Substitutions in a nanobody directed at the HRDC domain of wrn-1

The starting design is a 123-residue nanobody that sits against a mostly helical surface of its target, the HRDC domain of the ATP-dependent helicase wrn-1 from Caenorhabditis elegans. All structures and binding effects described here, however plausible, are computed rather than measured.

Target sequence: PEKIDQLRSRLDDIRVGIANMHEVAPFQIVSNTVLDCFANLRPTSASNLEMIDGMSAQQKSRYGKRFVDCVVQFSKETGIA

Starting design: QLQLQESGPGLVKPSETLSLTCTVSGGSIKNSGYLWGWIRQPPGKGLEWIGDIYYWKIALYNPSLENRVTISVDTSKNQFSLKLSSVTAADTAVYYCARRPLRSTNPLDVDVRGQGTLVTVSS

The two are predicted to dock like this:
Amino acid sequence: PEKIDQLRSRLDDIRVGIANMHEVAPFQIVSNTVLDCFANLRPTSASNLEMIDGMSAQQKSRYGKRFVDCVVQFSKETGIA
Amino acid sequence: QLQLQESGPGLVKPSETLSLTCTVSGGSIKNSGYLWGWIRQPPGKGLEWIGDIYYWKIALYNPSLENRVTISVDTSKNQFSLKLSSVTAADTAVYYCARRPLRSTNPLDVDVRGQGTLVTVSS
């Protein structure tokens, strides 16, 4: 639905922001598939990151929190679980 | 036309918290195409990026300052803020709030900037 597309867009914007901080291309932060999983599965804690396919332990440690925080904030804003 | 205005104390004692607010006028802070950020310029030195915030409350910070910085946004007041804790003389600078296009790859490459406010850290 429309709200899932909005969340996916925010996750993409965060990936771009992180990539710019590290002076790398966005795909080097996480793949599009990983962001699709975040939008569809909507993990709300670091322990839930275990469910995200295609994300290495290093990627989870470095970037996972920011994507999780985005999901949590979006859920508070919109009421989607 | 969109304008940004910094406000806050110009003098802060060492070890205390520097606190500034940016008021956005002539446009809305709720704009997906932009980030809202803080940069500073110590006397005689270049610009340093402090951090940016999305209007939906996720922030990105300069790693060198991350332990001491918090940026917040209040969309109902059309404002965003900076708190920098445990300040020393090295934090004396002109502080600017700024709007940065999301697509900008350089955090100092802003399209609207406030006039700046000098904050001096001194006993």
């Amino acid at each position: 639905p429309e709200k899932i597309d909005q969340l996916r867009s925010r996750l993409d914007d965060i990936r771009v922001g992180i990539a710019n901080m590290h002076e790398v291309a966005p795909f080097q932060i996480v793949s599009n598939t990983v962001l699709d999983c975040f939008a569809n599965l909507r993990p709300t804690s670091a322990s839930n990151l275990e469910m995200i396919d295609g994300m290495s332990a290093q990627q989870k440690s470095r970037y996972g929190k920011r994507f999780v925080d985005c999901v949590v904030q979006f859920s508070k804003e919109t009421g989607i679980a | 036309q969109l304008q940004l205005q910094e406000s806050g104390p110009g003098l802060v004692k060492p070890s205390e918290t520097l606190s500034l607010t940016c008021t956005v006028s002539g446009g809305s802070i709720k704009n997906s195409g932009y980030l809202w950020g803080w940069i500073r310029q110590p006397p005689g030195k270049g610009l340093e990026w402090i951090g940016d915030i999305y209007y939906w409350k996720i922030a990105l910070y300069n790693p060198s300052l991350e332990n001491r910085v918090t940026i917040s946004v209040d969309t109902s007041k059309n404002q965003f803020s900076l708190k920098l804790s445990s300040v020393t003389a090295a934090d004396t600078a002109v502080y600017y709030c700024a709007r940065r296009p999301l697509r900008s790859t350089n955090p100092l490459d802003v399209d609207v900037r406030g006039q700046g406010t000098l904050v001096t850290v001194s006993s």

Numbering is sequential along each chain and follows no antibody scheme. In the binder's CDR2, Y54 lies against target D13 and I14 and hydrogen bonds to the D13 backbone. Binder W56 rests on target R10 and I14, K57 on target Q73, I58 on target I14, D69 and C70, and L60 on target G17 and M21. From the framework, W49 meets target M21 and E66 forms a salt bridge with target R66. In CDR3, L102 contacts target D13, and the S104 backbone hydrogen bonds to target N20. Each variant is built on and compared with the reference, the best design so far.

The binder with I58A and L102H should bind the target far less avidly than the starting design. Binder I58 originally lies against target I14, D69 and C70, and L102 against target D13, but the variant cannot be placed reliably. Alanine may leave a gap in the packing, although its effect cannot be separated from that of the histidine. Neither substitution is kept.

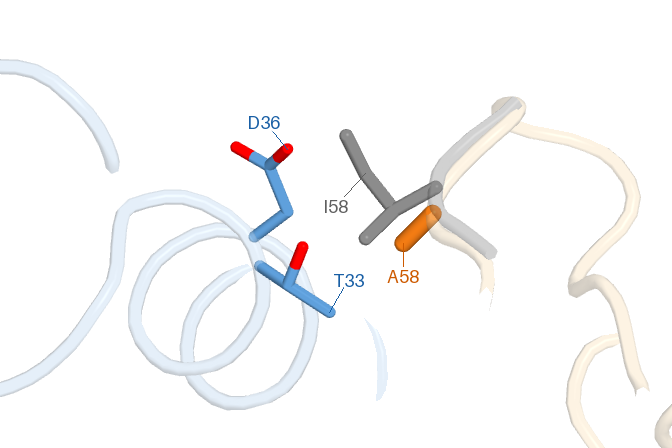
I58A near target T33 and D36, with the previous binder overlaid on the new pose, the old side chain gray, the new one orange and target residues blue. These views use one predicted model apiece and draw its polar contacts as dashes; the discussion ignores those that don't recur across predictions.

The L60H variant is assessed next, and its predicted binding is far weaker than that of the reference. Leucine covers target G17 and M21, whereas histidine yields no dependable pose. A polar ring probably suits this glycine and methionine surface poorly, and leucine stays.

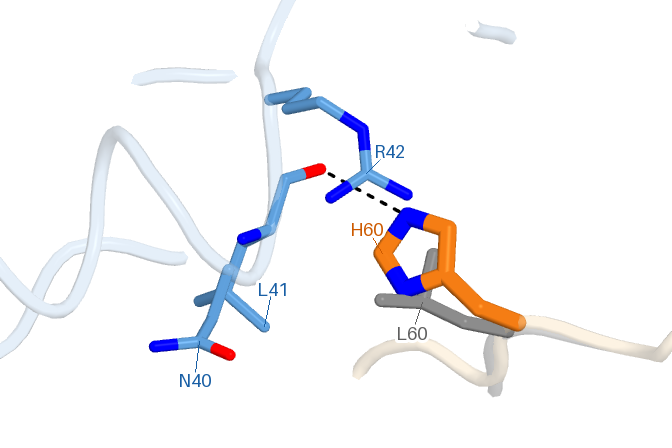
L60H near target N40, L41 and R42, with the previous binder overlaid on the new pose.

According to the structural model, T105N increases binding to the target. This CDR3 position only grazes target N20, whether it holds threonine or asparagine, so its contacts do not explain the gain. The variant becomes the reference.

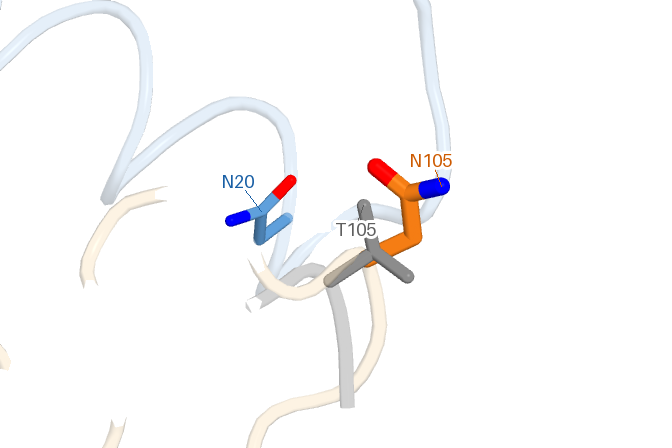
T105N beside target N20.

With W56F, predicted binding holds steady. Phenylalanine rests on target R10 and I14 as tryptophan does, suggesting that the smaller ring is sufficient. Elsewhere, binder Y54 gains a hydrogen bond to the backbone of target G17, while binder E66 loses its salt bridge with target R66. The reference is unchanged.

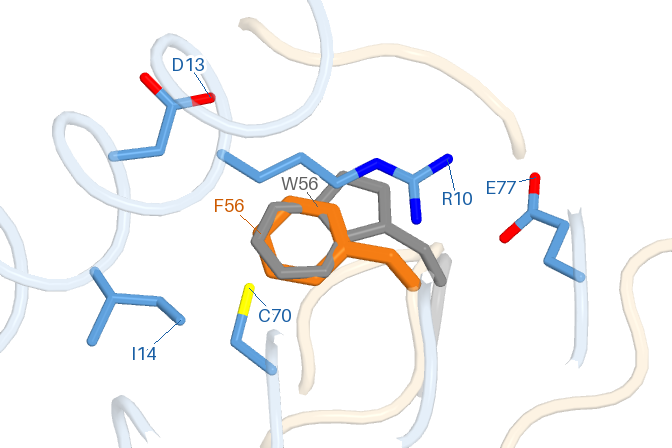
W56F among target R10, D13, I14, C70 and E77.

For L35S, W56F and L102K together, the expected affinity is essentially unaltered. Position 35 in CDR1 has no lasting target contact in either form, and F56 keeps the packing on target R10 and I14. Binder K102 forms a salt bridge with target D13 but gives up the contact with target V16 and the backbone hydrogen bond to target N20 that L102 makes in the reference. Binder R103 gains salt bridges with target D12 and D13, while Y54 leaves target I14 and L60 leaves target R66. The new charge pairs may simply offset these losses, and the variant is set aside.

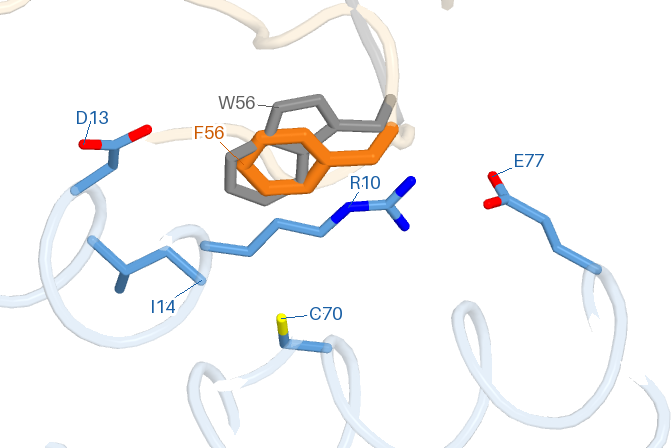
W56F in the triple variant, with target R10, D13, I14, C70 and E77.

The binder with L102N should bind about as avidly as the reference. Asparagine stays against target D13 and hydrogen bonds to it, but loses leucine's links to target V16 and N20. Binder R103 gains a salt bridge with target D12 and packing against D13, and binder I58 replaces K57 on target Q73. Binder Y54 and L60 again part from target I14 and R66, respectively. Added polar contacts seem to bring no net benefit here, and L102 is retained.

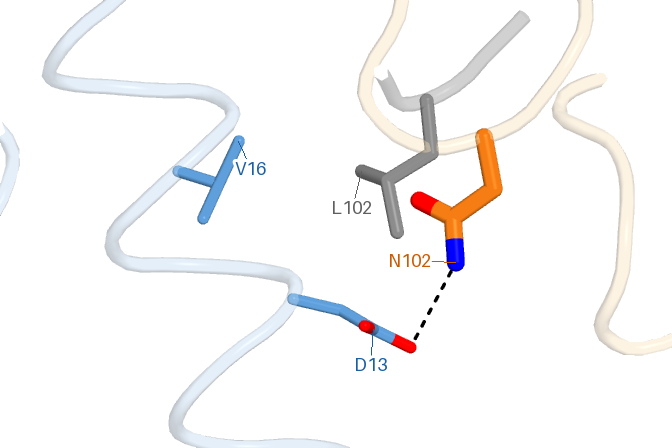
L102N beside target D13 and V16.

For the W56E variant, computed binding is far weaker than that of the reference. The tryptophan ring lies on target R10 and I14, and without it no convincing complex emerges. Glutamate could in principle pair with the arginine, but the site appears to need a broad nonpolar face more than an opposite charge. The substitution is dropped.

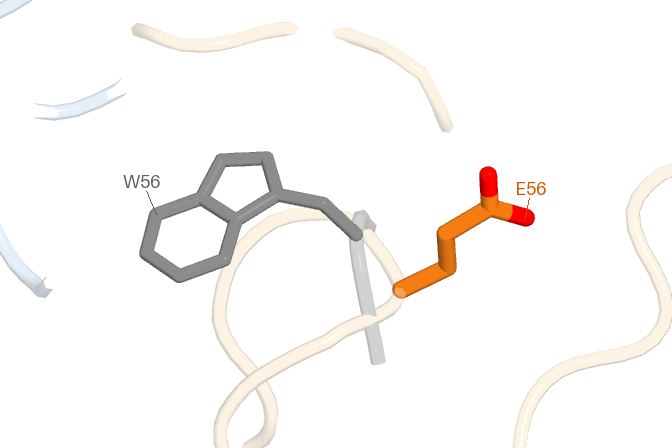
W56E with the previous binder overlaid on the new pose and no target residue close enough to draw.

In the structural model, W56F with P107L increases binding to the target. F56 preserves the contacts with target R10 and I14. In CDR3, P107 touches target M21, whereas L107 has no persistent partner in this variant. Because W56F alone is neutral against the same reference, the gain points to P107L, by itself or in concert with F56. The contacts do not account for it, though removing proline may let the loop settle differently. Both substitutions are carried forward.

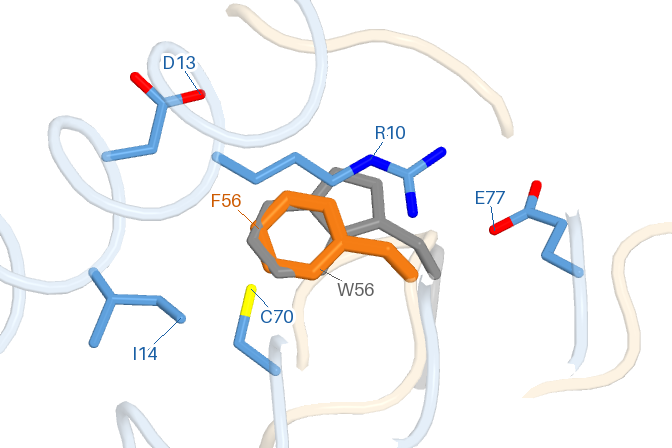
W56F in the double variant, with target R10, D13, I14, C70 and E77.

With F56Q and L102Y, modelled binding weakens sharply. In the reference, F56 covers target R10 and I14, while L102 meets target D13 and V16 and bonds through its backbone to target N20. The variant has no trustworthy pose. Loss of the ring at position 56 would fit the W56E result, but the bulkier tyrosine may also contribute. Neither is adopted.

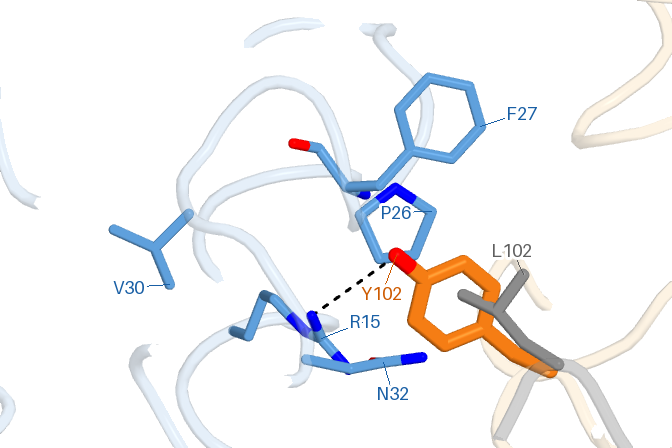
L102Y near target R15, P26, F27, V30 and N32, with the previous binder overlaid on the new pose.

For L60V, the predicted affinity is severely compromised. Leucine spans target G17, M21 and R66 in the reference, and the valine variant finds no reliable placement. Valine is nonpolar too, but it is shorter and branches nearer the backbone, so reach and shape probably matter as well as hydrophobicity. L60 remains.

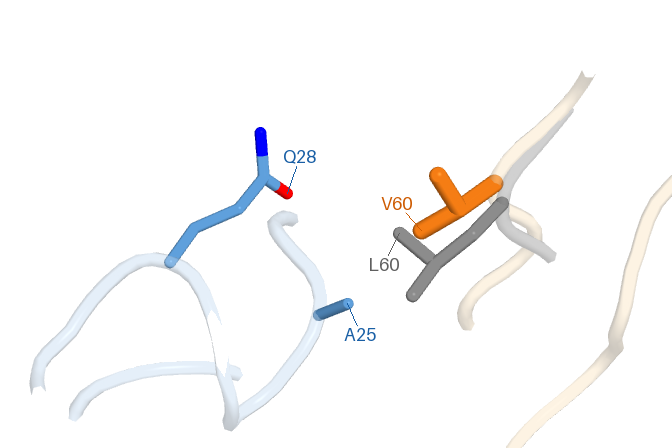
L60V near target A25 and Q28, with the previous binder overlaid on the new pose.

The binder with I58V, S104E and N105R should bind slightly more avidly than the reference. Valine keeps isoleucine's contacts with target I14, D69 and C70. Binder E104 loses serine's backbone hydrogen bond to target N20 and only brushes that residue, while R105 settles against it more fully than asparagine does. The long arginine side chain may make up for the lost bond, but no single substitution can be credited. All three enter the reference.

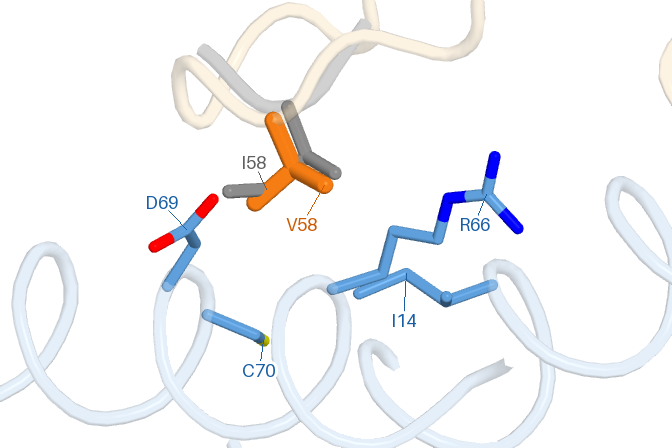
I58V among target I14, R66, D69 and C70.

The variant carrying I29V and D109N has computed binding on par with that of the reference. Neither position 29 in CDR1 nor position 109 in CDR3 engages the target consistently before or after, which plausibly explains why these modest changes are tolerated. They are not carried forward.

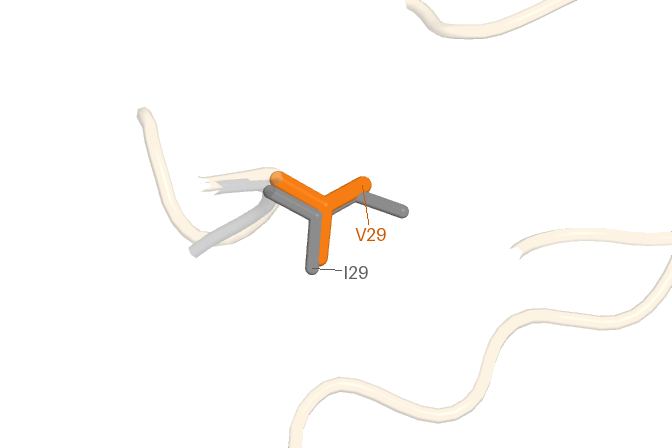
I29V, with no target residue close enough to draw.

According to the model, combining F56E, K57Q and Y61W greatly decreases binding. Among these CDR2 residues, F56 now lies against target C70 as well as R10 and I14, K57 meets target Q73, and Y61 skims target M21. The variant cannot be positioned with confidence. Glutamate at position 56 is a likely cause, given its earlier effect alone, although the other substitutions may add to the loss. The reference stands.

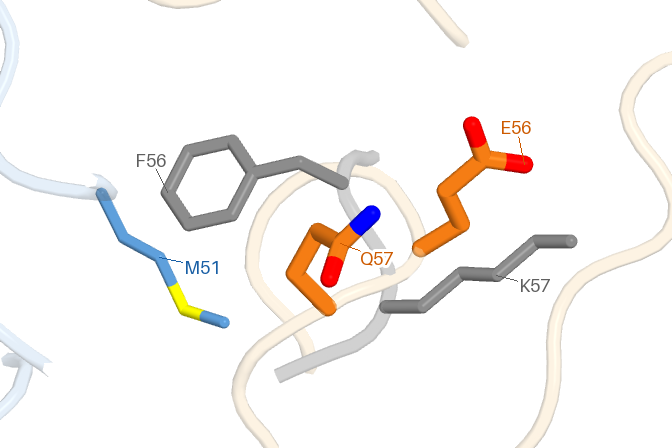
F56E and K57Q with target M51, the previous binder overlaid on the new pose.

With L60N, predicted binding weakens greatly. Leucine's packing across target G17, M21 and R66 gives way to an uncertain pose. Asparagine branches much as leucine does but ends in a polar amide, suggesting that a similar shape is insufficient without nonpolar character. Leucine is again retained.

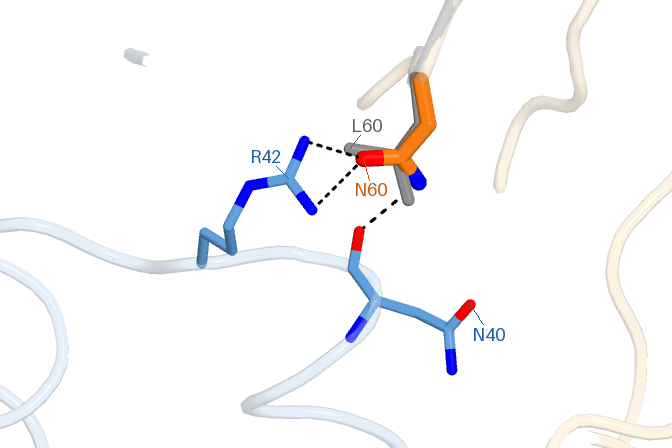
L60N near target N40 and R42, with the previous binder overlaid on the new pose.

For V58K, R103T and L107W together, the expected affinity is heavily compromised. In the reference, V58 sits on target I14, D69 and C70, R103 has no stable target partner, and L107 now reaches target M21. No dependable complex is obtained for the variant. A charge beside target I14 and C70 or a bulky ring at target M21 could each be disruptive, but the effects are not separated, and all three substitutions are discarded.

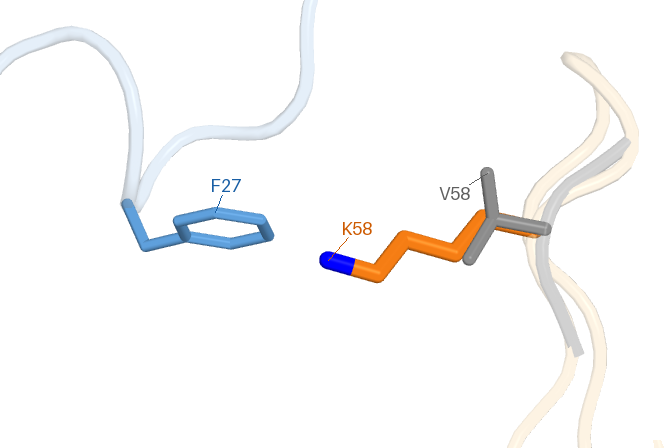
V58K near target F27, with the previous binder overlaid on the new pose.

The binder with F56Y and R103V should bind far less avidly than the reference. Beforehand, F56 contacts target R10, I14 and C70 and R103 makes no sustained contact; afterward, the binding mode is unresolved. The added hydroxyl may fit poorly, even though the larger tryptophan is tolerated in earlier designs. Alternatively, valine may alter CDR3 or remove a useful positive charge near target D12 and D13. Neither substitution is kept.

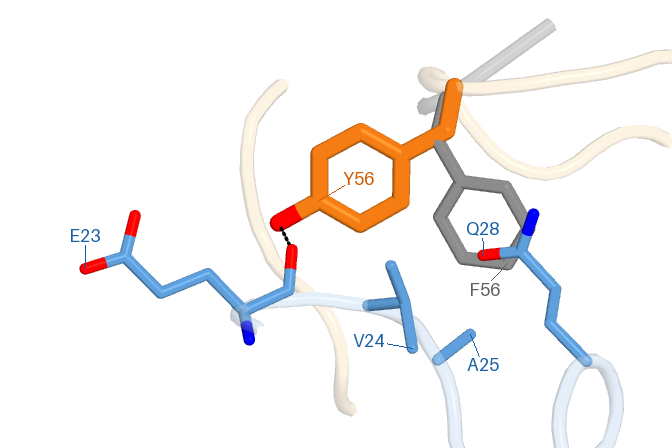
F56Y near target E23, V24, A25 and Q28, with the previous binder overlaid on the new pose.

For the Y54F variant, predicted binding is slightly stronger than that of the reference. Phenylalanine keeps the packing against target D13 and I14 but lacks tyrosine's hydrogen bond to the D13 backbone. The ring therefore seems to be the useful part, and the bond may not repay the cost of stripping water from the hydroxyl. Y54F is adopted.

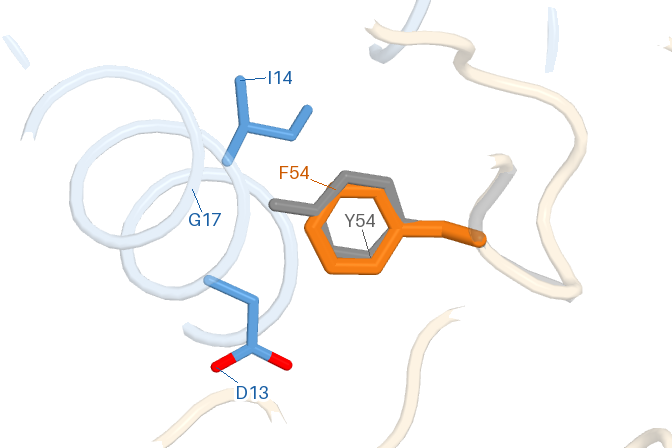
Y54F beside target D13, I14 and G17.

The best design overall carries Y54F, W56F, I58V, S104E, T105R and P107L. Its interface is modelled with confidence, and it is predicted to bind far better than the starting design.

Final design: QLQLQESGPGLVKPSETLSLTCTVSGGSIKNSGYLWGWIRQPPGKGLEWIGDIFYFKVALYNPSLENRVTISVDTSKNQFSLKLSSVTAADTAVYYCARRPLRERNLLDVDVRGQGTLVTVSS

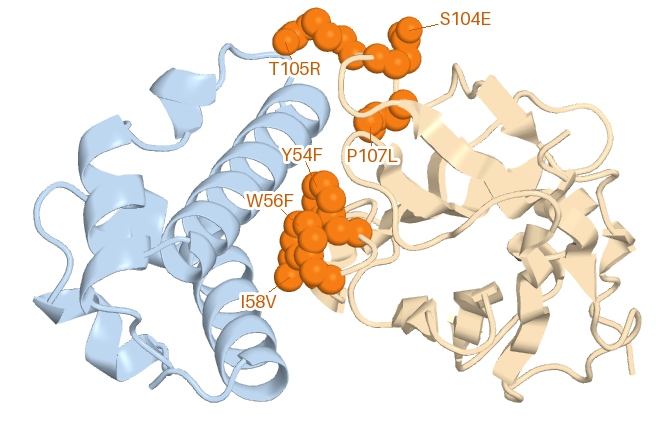
The whole final complex, with the target pale blue, the binder pale orange and side chains that differ from the start as orange spheres.

For this target, the predictions favor a largely nonpolar CDR2 surface over target I14, G17, M21 and C70. Binder position 60 has the clearest preference, for leucine, since histidine, valine and asparagine each cause a large predicted loss. Position 56 suits phenylalanine or tryptophan against target R10 and I14, position 54 slightly prefers phenylalanine to tyrosine, and position 58 accepts isoleucine or valine. Around this core, the favored design keeps W49 on target M21, K57 on target Q73 and E66 paired with target R66, though their individual contributions are untested. Its CDR3 places L102 against target D13 and V16, R105 against target N20, and L107 against target N20 and M21.

The predictions disfavor polar or shorter side chains at binder position 60 and glutamate at 56. Glutamine or tyrosine at 56 and alanine or lysine at 58 also warrant caution, although they appear only alongside other substitutions. Extra salt bridges or hydrogen bonds to target D12 and D13 bring no net predicted gain when packing is lost with them, so the predictions favor preserving the nonpolar fit first.